# Substitutions in a minibinder designed against phosphoribosyl-AMP cyclohydrolase

Target, a bacterial phosphoribosyl-AMP cyclohydrolase: MRPDFERNGGLIRVIAQDAVTYEVLMDAFMSEEAFDETMRTGRVVYYSRSRMRIWRKGEESGHVQLVRSIRINCNRDALLILVEQVGLAACHDGYRSCYYREITDDGWKVISERVFDPQVVYGKKGT

Starting binder, 77 residues: SLYEILKMGSTPKDIAFVIASFLYYYSKGLVTEEEKKLFLKRLEKDYFTNEEARKFVKKYLSPYYQKLFEEFLKKHQ

Computed backbone of the complex, before any changes:
């Protein structure tokens, strides 16, 4: 059984979840090429829609996601991947999870603490 | 597993990742005694004896995680 890449124009949704705590870390998309590389390497590989190319998450920063389990939904057009998040934080902003804001009566509130300083990891590349 | 993360490479970035991951799982009560012993060995090998690693970790970790680390070290002198 393979994911149904043809249903959604060659991409499937992927949810990355912590293998130990089950915390949802992020969601993104995966092409068939990205899926095959994920299966081969044991590191999650995505497809960046904004850059229109393979996205080997953590290739530069070191924040790779080690595959522990891959689950598919009933329509075969989305994956739930249980991962070990190297460097703990999945989010570019230094948070454990990309879902670090919660809606309240007073608007969106940050509900977690940064793991790392994003300026150190993703700081401005310029002189 | 945390065990495999604890065996990662020895660069300043590697030890920073090890520290962050260990502290998270430790604070949740999800660390075995074996994993704690391995972590303490990693600190001795790659952190306490390496000024570059100590400087990087101080920059890398958020203030919240720096506090967690300090609290852990006080308990495990």
């Amino acid at each position: 059984m393979r994911p149904d890449f043809e249903r959604n124009g060659g991409l499937i949704r992927v949810i990355a979840q912590d293998a130990v705590t089950y915390e949802v870390l992020m969601d993104a998309f995966m092409s068939e090429e990205a899926f095959d590389e994920t299966m081969r390497t044991g590191r999650v590989v995505y497809y960046s829609r904004s850059r229109m190319r393979i996205w080997r998450k953590g290739e530069e920063s070191g924040h790779v996601q080690l595959v522990r389990s891959i689950r598919i939904n009933c329509n075969r057009d989305a994956l739930l991947i249980l991962v070990e998040q190297v460097g703990l934080a999945a989010c570019h902003d230094g948070y454990r999870s990309c879902y670090y804001r919660e809606i309240t009566d007073d608007g969106w509130k940050v509900i977690s603490e940064r793991v790392f300083d994003p300026q150190v990891v993703y700081g401005k590349k310029g002189t | 597993s945390l065990y495999e993360i604890l065996k990662m490479g020895s660069t300043p970035k590697d030890i920073a990742f090890v520290i962050a991951s260990f502290l998270y799982y430790y604070s949740k009560g999800l660390v075995t005694e074996e994993e704690k012993k391995l972590f303490l060995k990693r600190l001795e090998k790659d952190y306490f004896t390496n000024e570059e690693a100590r400087k990087f970790v101080k920059k890398y970790l958020s203030p919240y995680y720096q506090k967690l680390f300090e609290e852990f070290l006080k308990k495990h002198q």

The site on the target consisted mostly of loops. Binder helix 1 laid F17 against target G62, H63, V86 and G87, while its Y24 and Y25 reached the stretch from target D18 to E23. Binder Y60, in helix 3, contacted target H63, F116 and V121, and the following loop and helix ran along target E113 to V115. The binder's N-terminal loop lay beside target R68 and E84.

All structures and effects on binding are a model's plausible estimates, not measurements. Each mutant was made from, and compared with, the best design so far, termed the current lead.

## The binder loops and the tyrosine contacts

Versus the starting design, L30→E + L61→D was predicted to be a much weaker binder. Both leucines lay in loops, L30 grazing target V20 and T21, and L61 grazing target V115 and F116. The mutant could not be placed reliably on the target. Carboxylates may have been poorly suited to these largely nonpolar neighbours, but neither substitution was tested alone.

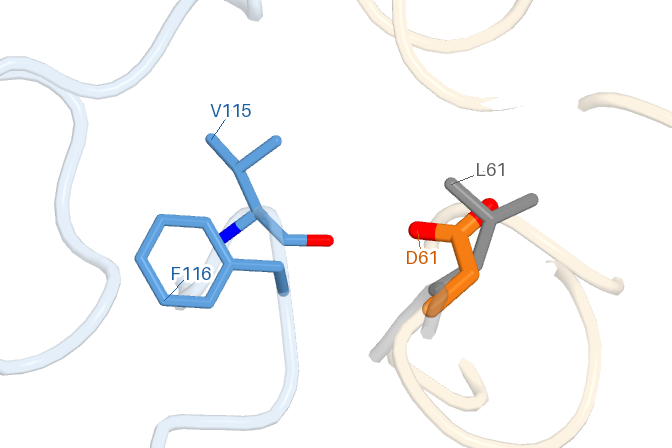
L61→D, overlaid on the earlier design's pose, near target V115 and F116, with the old side chain gray, the new one orange and target residues blue. Here and below, any dashes link polar atoms that lie close in one sampled model; the text counts only contacts that most of the models share.

Relative to the current lead, L2→R strengthened the modelled interaction, and it was carried forward. Both side chains only brushed target E84, so direct contact did not explain the gain. Elsewhere, the backbone hydrogen bond to target E84 passed from binder S1 to I5, binder Y25 met target T21, and binder Y60 gained a hydrogen bond to the target G87 backbone.

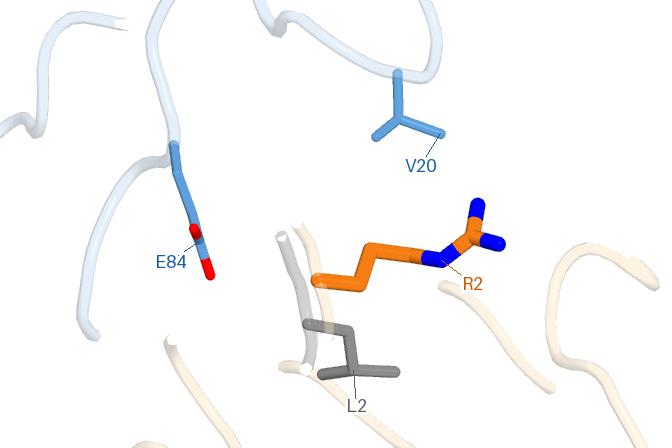
L2→R with target V20 and E84.

The binder bearing Y60→N fell far short of the current lead in predicted binding. The tyrosine had hydrogen-bonded to target H63 and the G87 backbone while resting against target H63, F116 and V121. Asparagine kept the main-chain bond to target D117 and touched target V120, but was presumably too short to replace the ring and its hydroxyl.

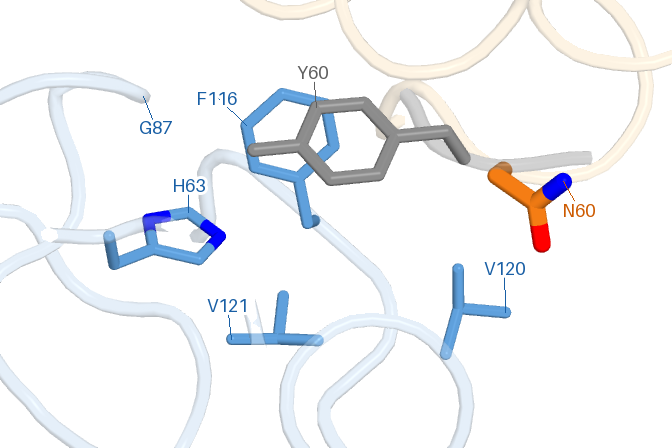
Y60→N with target H63, G87, F116, V120 and V121.

Y24→V + K59→E amounted to a large loss in predicted binding. Binder Y24 had hydrogen-bonded to target E23 and leaned on target L88 and R96, while K59, in helix 3, lay against target V120. No dependable binding mode emerged. Valine lacks tyrosine's reach and hydroxyl, although the charge reversal at position 59 could also have contributed.

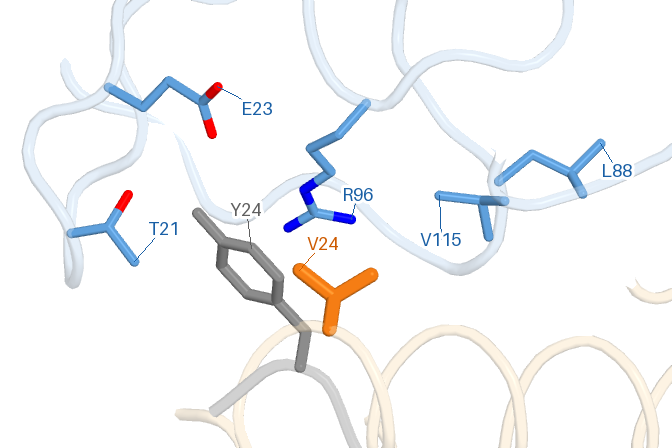
Y24→V with target T21, E23, L88 and R96.

Versus the current lead, I5→M + Y25→D was expected to bind much more weakly. Binder I5 had contacted target E84 and V86, with a backbone hydrogen bond to the former, whereas methionine merely grazed E84. Aspartate lost Y25's hydrogen bond to target D18 and its contact with target V20 and T21. Repulsion from target D18 may have added to the cost.

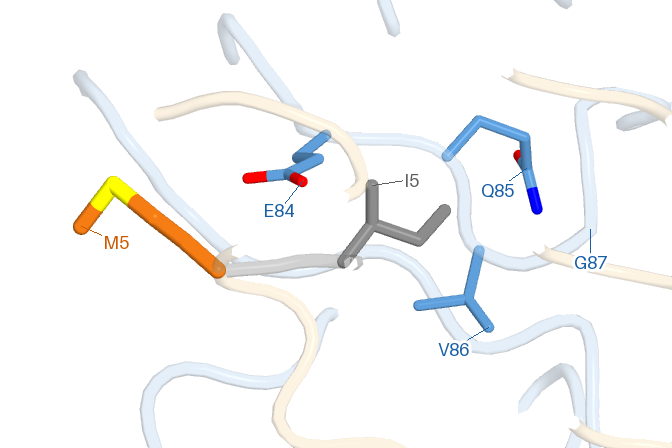
I5→M with target E84, Q85, V86 and G87.

## Helix 1 and the N-terminal loop

Relative to the current lead, F17→T greatly weakened the computed interaction. Threonine still touched target V86 and G87 but no longer reached target G62 or H63. Glycines leave the backbone exposed, and a broad, flat ring probably covered that surface better than a small branched side chain.

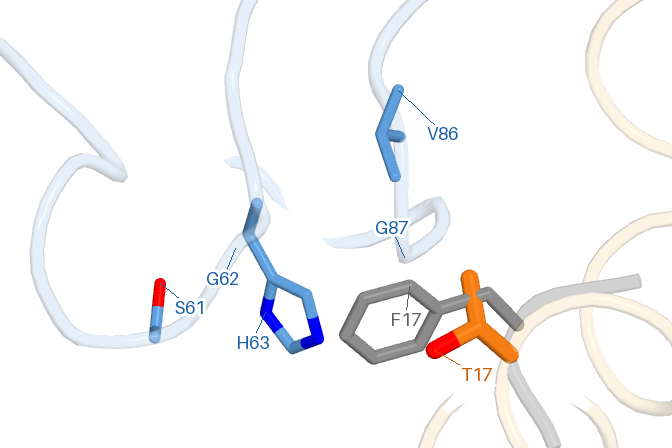
F17→T with target G62, H63, V86 and G87.

The binder bearing S1→A + K28→Y was predicted to underperform the current lead by a wide margin. Position 1 had no persistent target contact before or after. In helix 1, Y28 settled against target T21, which lysine had only skimmed. Nothing in the contacts accounted for the decline.

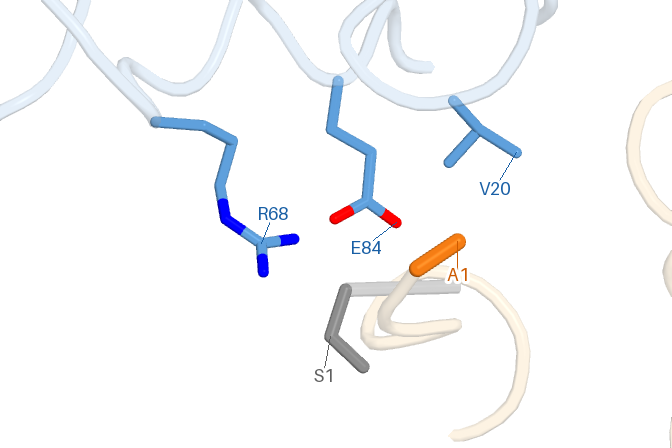
S1→A with target V20, R68 and E84.

R2→E + E4→Q counted as a gain in predicted binding, and this mutant became the current lead. Position 2 remained in marginal contact with target E84. Binder Q4 kept glutamate's contact with target L66, lay against and hydrogen-bonded to target R68, and added a backbone hydrogen bond to target E84. A neutral amide may suit a spot flanked by opposite charges, though its effect was not separated from that of R2→E.

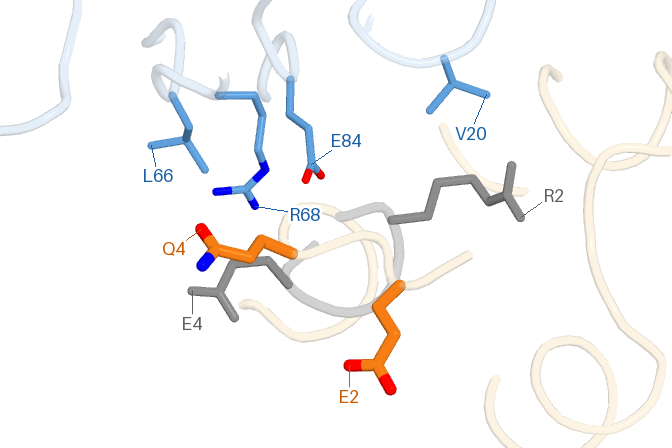
R2→E + E4→Q with target V20, L66, R68 and E84.

Versus the new lead, F17→Y + Y25→K was predicted to be far weaker. The mutant had no reliable placement. The added hydroxyl may have crowded the target surface around G62 and H63. Alternatively, lysine may have failed to replace binder Y25, which now hydrogen-bonded to target D18 and R96, while bringing positive charge near that arginine.

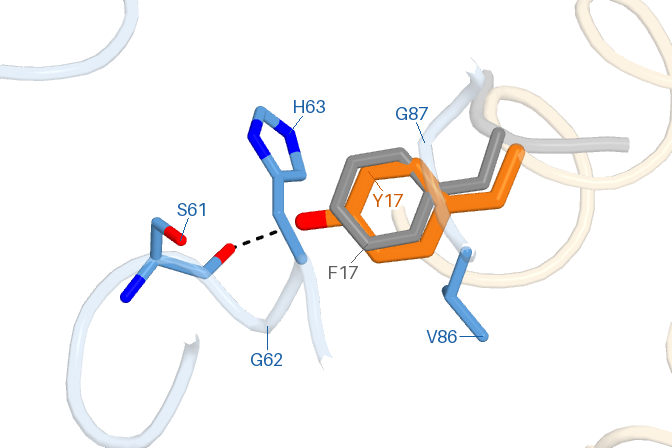
F17→Y with target G62, H63, V86 and G87.

## Around target H63 and the E113 to V121 segment

Relative to the current lead, S62→N made the modelled interaction much weaker. This loop serine had fitted against target R114 and V115, hydrogen-bonding to their backbones and pairing its own main chain with that of V115. The mutant's position was too uncertain to show why asparagine fared so poorly.

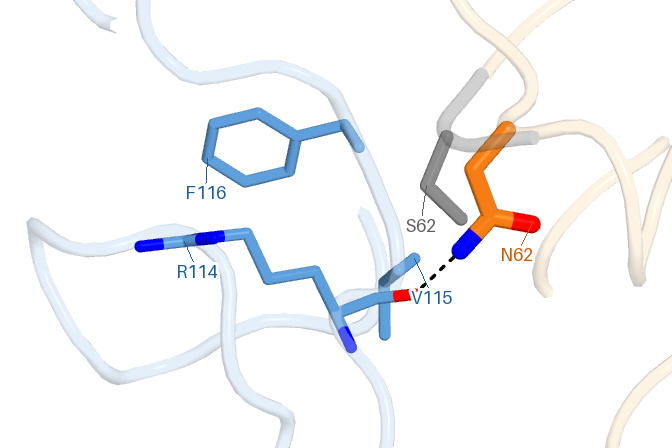
S62→N with target R114, V115 and F116.

The binder bearing F17→M + K59→H trailed far behind the current lead in computed binding. Methionine retained target H63, V86 and G87 but lost G62, and histidine only skirted target D117 and V120. Binder Y60 also lost its bond to the target G87 backbone. Hydrophobicity alone may not suffice at position 17, although K59→H confounded that reading.

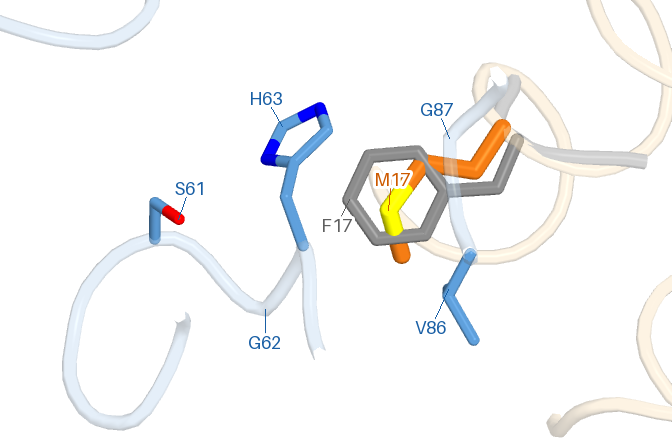
F17→M with target G62, H63, V86 and G87.

F17→N + Y64→T was a major setback for predicted binding. Asparagine hydrogen-bonded to target H63 and the S61 backbone, but gave up the ring's packing against target G62 and H63. In helix 4, T64 lost tyrosine's contact with target E113. The new polar bonds apparently did not repay the lost packing.

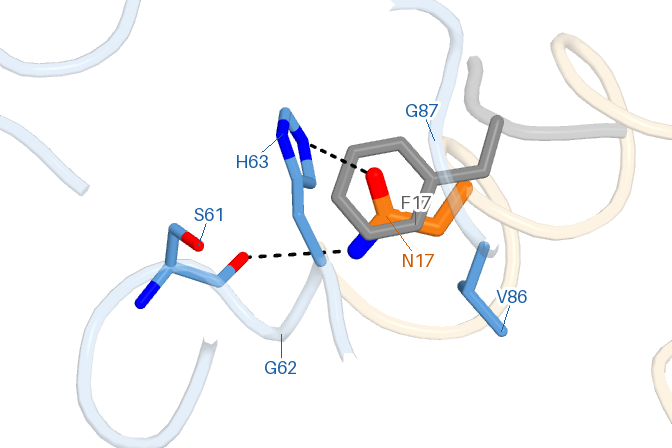
F17→N with target S61, G62, H63, V86 and G87.

Versus the current lead, I5→H + K59→I was expected to be the weaker binder. Histidine kept the backbone bond to target E84 and hydrogen-bonded to it through the side chain too, but lost target V86. Isoleucine touched target V120, as lysine had. The missing nonpolar contact at position 5 was a plausible, unproven cause.

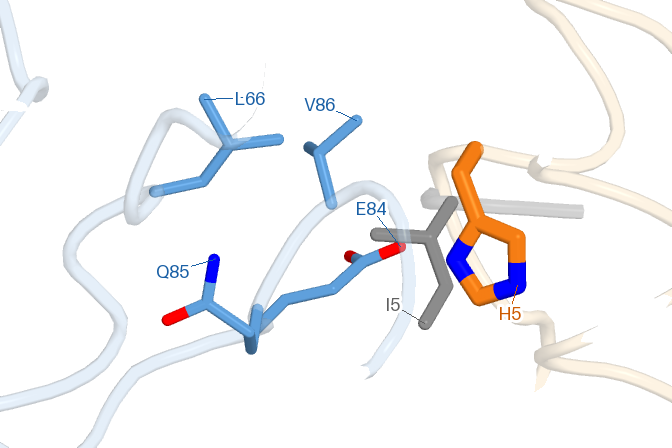
I5→H with target L66, E84, Q85 and V86.

Relative to the current lead, K13→E + H76→Y sharply weakened the predicted interaction. Binder K13, in helix 1, had hydrogen-bonded to the target S61 backbone, whereas glutamate, which cannot donate to a carbonyl, made no lasting contact. Position 76, in helix 4, engaged the target in neither form, making K13→E the likelier cause without isolating it.

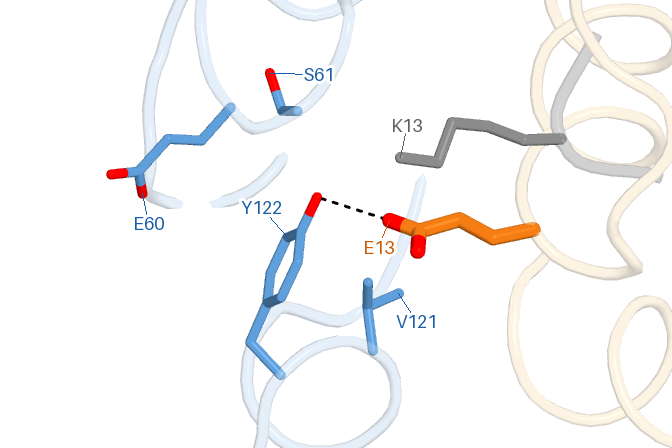
K13→E with target E60, S61, V121 and Y122.

The binder bearing S62→Y performed about like the current lead in predicted binding and was not carried forward. Tyrosine gave up serine's side-chain hydrogen bonds but kept the main-chain pairing with target V115 and spread across target R114, F116 and D117. Broader packing may have offset the lost bonds, so size alone could not explain the asparagine result.

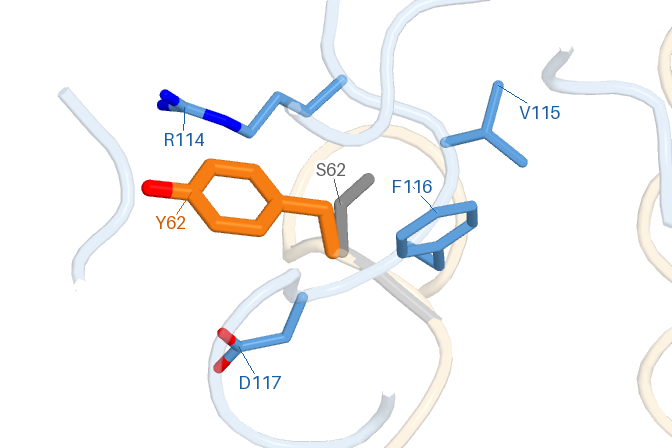
S62→Y with target R114, V115, F116 and D117.

F17→Q + S62→L represented a heavy loss in expected binding. No trustworthy complex was obtained. Glutamine removed the ring that had covered target G62 and H63, and leucine removed the hydroxyl that had bonded to the target backbone, but their shares could not be distinguished.

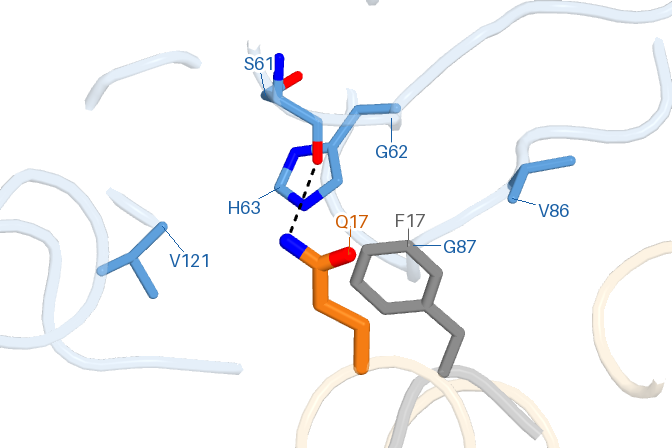
F17→Q with target G62, H63, V86 and G87.

## Binder positions 2, 24 and 60

Versus the current lead, E2→L + Y24→N was modelled as a far weaker binder. Position 2 still only brushed target E84. Asparagine kept target L88 but lost target R96 and the hydrogen bond to target E23, suggesting that tyrosine's length mattered. Binder Q4 also lost its backbone bond to target E84, so the N-terminal change may have contributed.

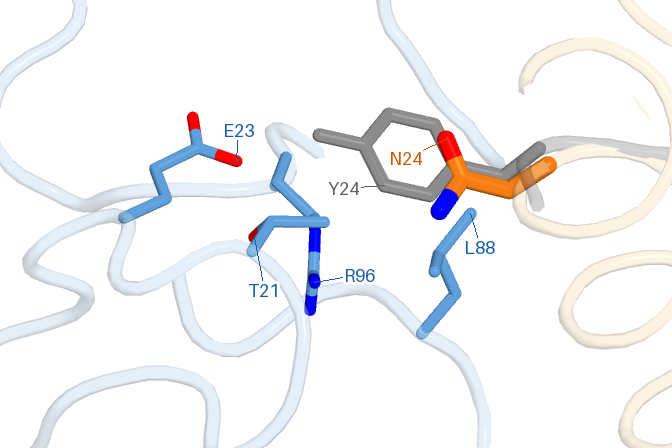
Y24→N with target T21, E23, L88 and R96.

Relative to the current lead, E2→D + Y60→R left the computed interaction much weaker. Aspartate only grazed target V20. Arginine preserved the main-chain bond to target D117 but none of tyrosine's contacts with target H63, G87, F116 or V121. Binder F17, A20 and L61 came into contact with target F116, evidently without making up the difference.

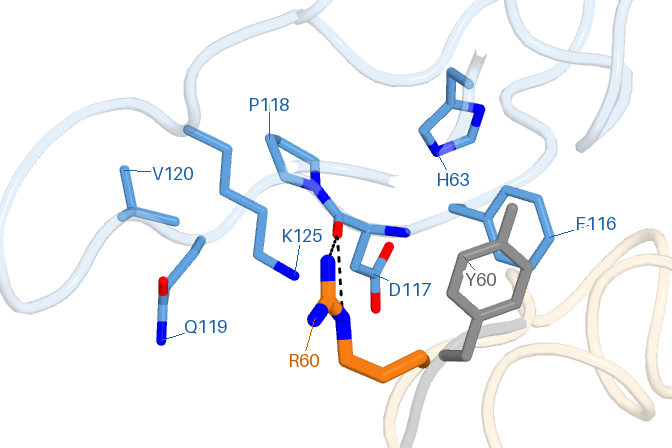
Y60→R with target H63, F116, D117 and V120.

The binder bearing Y60→N, now in the background containing E2 and Q4, again greatly underperformed the current lead in predicted binding. Asparagine touched only target V120, and this time even the main-chain bond to target D117 was absent. The repeated result suggested that both backgrounds depended on the tyrosine side chain.

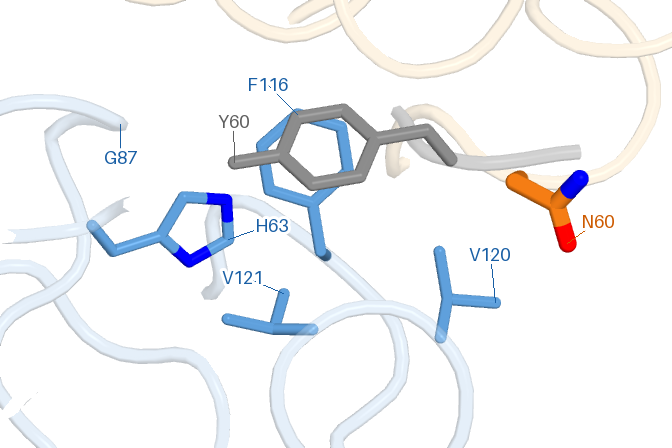
Y60→N with target H63, G87, F116, V120 and V121.

## The interface as a whole

The best design carried L2→E + E4→Q relative to the start, with position 2 having passed through arginine, and was predicted to bind far better than the starting binder, with a confidently modelled interface.

Final sequence: SEYQILKMGSTPKDIAFVIASFLYYYSKGLVTEEEKKLFLKRLEKDYFTNEEARKFVKKYLSPYYQKLFEEFLKKHQ

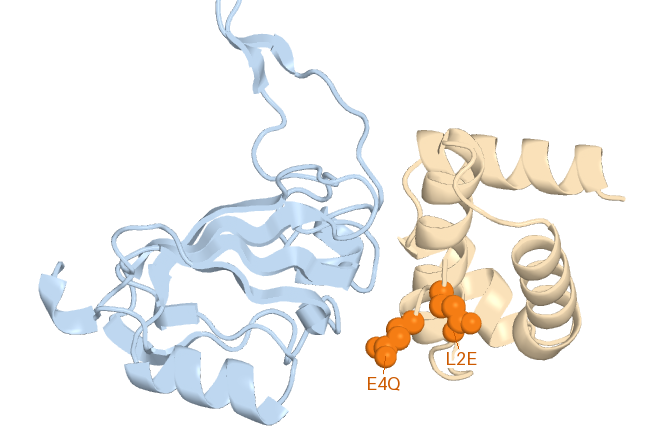
The final complex, with the target pale blue, the binder pale orange and the side chains that differ from the start as orange spheres.

The predictions favored an interface built on two aromatic binder residues, each supported by a single substitution: phenylalanine at 17, covering target G62, H63, V86 and G87, and tyrosine at 60, combining packing against target F116 and V121 with hydrogen bonds to target H63 and G87. Position 62 accepted serine or tyrosine, both of which kept the main-chain pairing with target V115, but not asparagine.

With less certainty, because the substitutions came in pairs, they favored tyrosines at 24 and 25 to reach target D18, E23 and R96, and a hydrogen-bond donor such as lysine at 13 for the target S61 backbone. They also favored a neutral amide at 4 beside target R68 and E84, and isoleucine at 5 against target V86. Position 2 made little contact and showed no simple charge preference.

The predictions disfavored replacing the rings at 17, 24, 25 and 60 with shorter or charged side chains, even where new hydrogen bonds formed, as well as the paired introduction of acids at the peripheral leucines 30 and 61.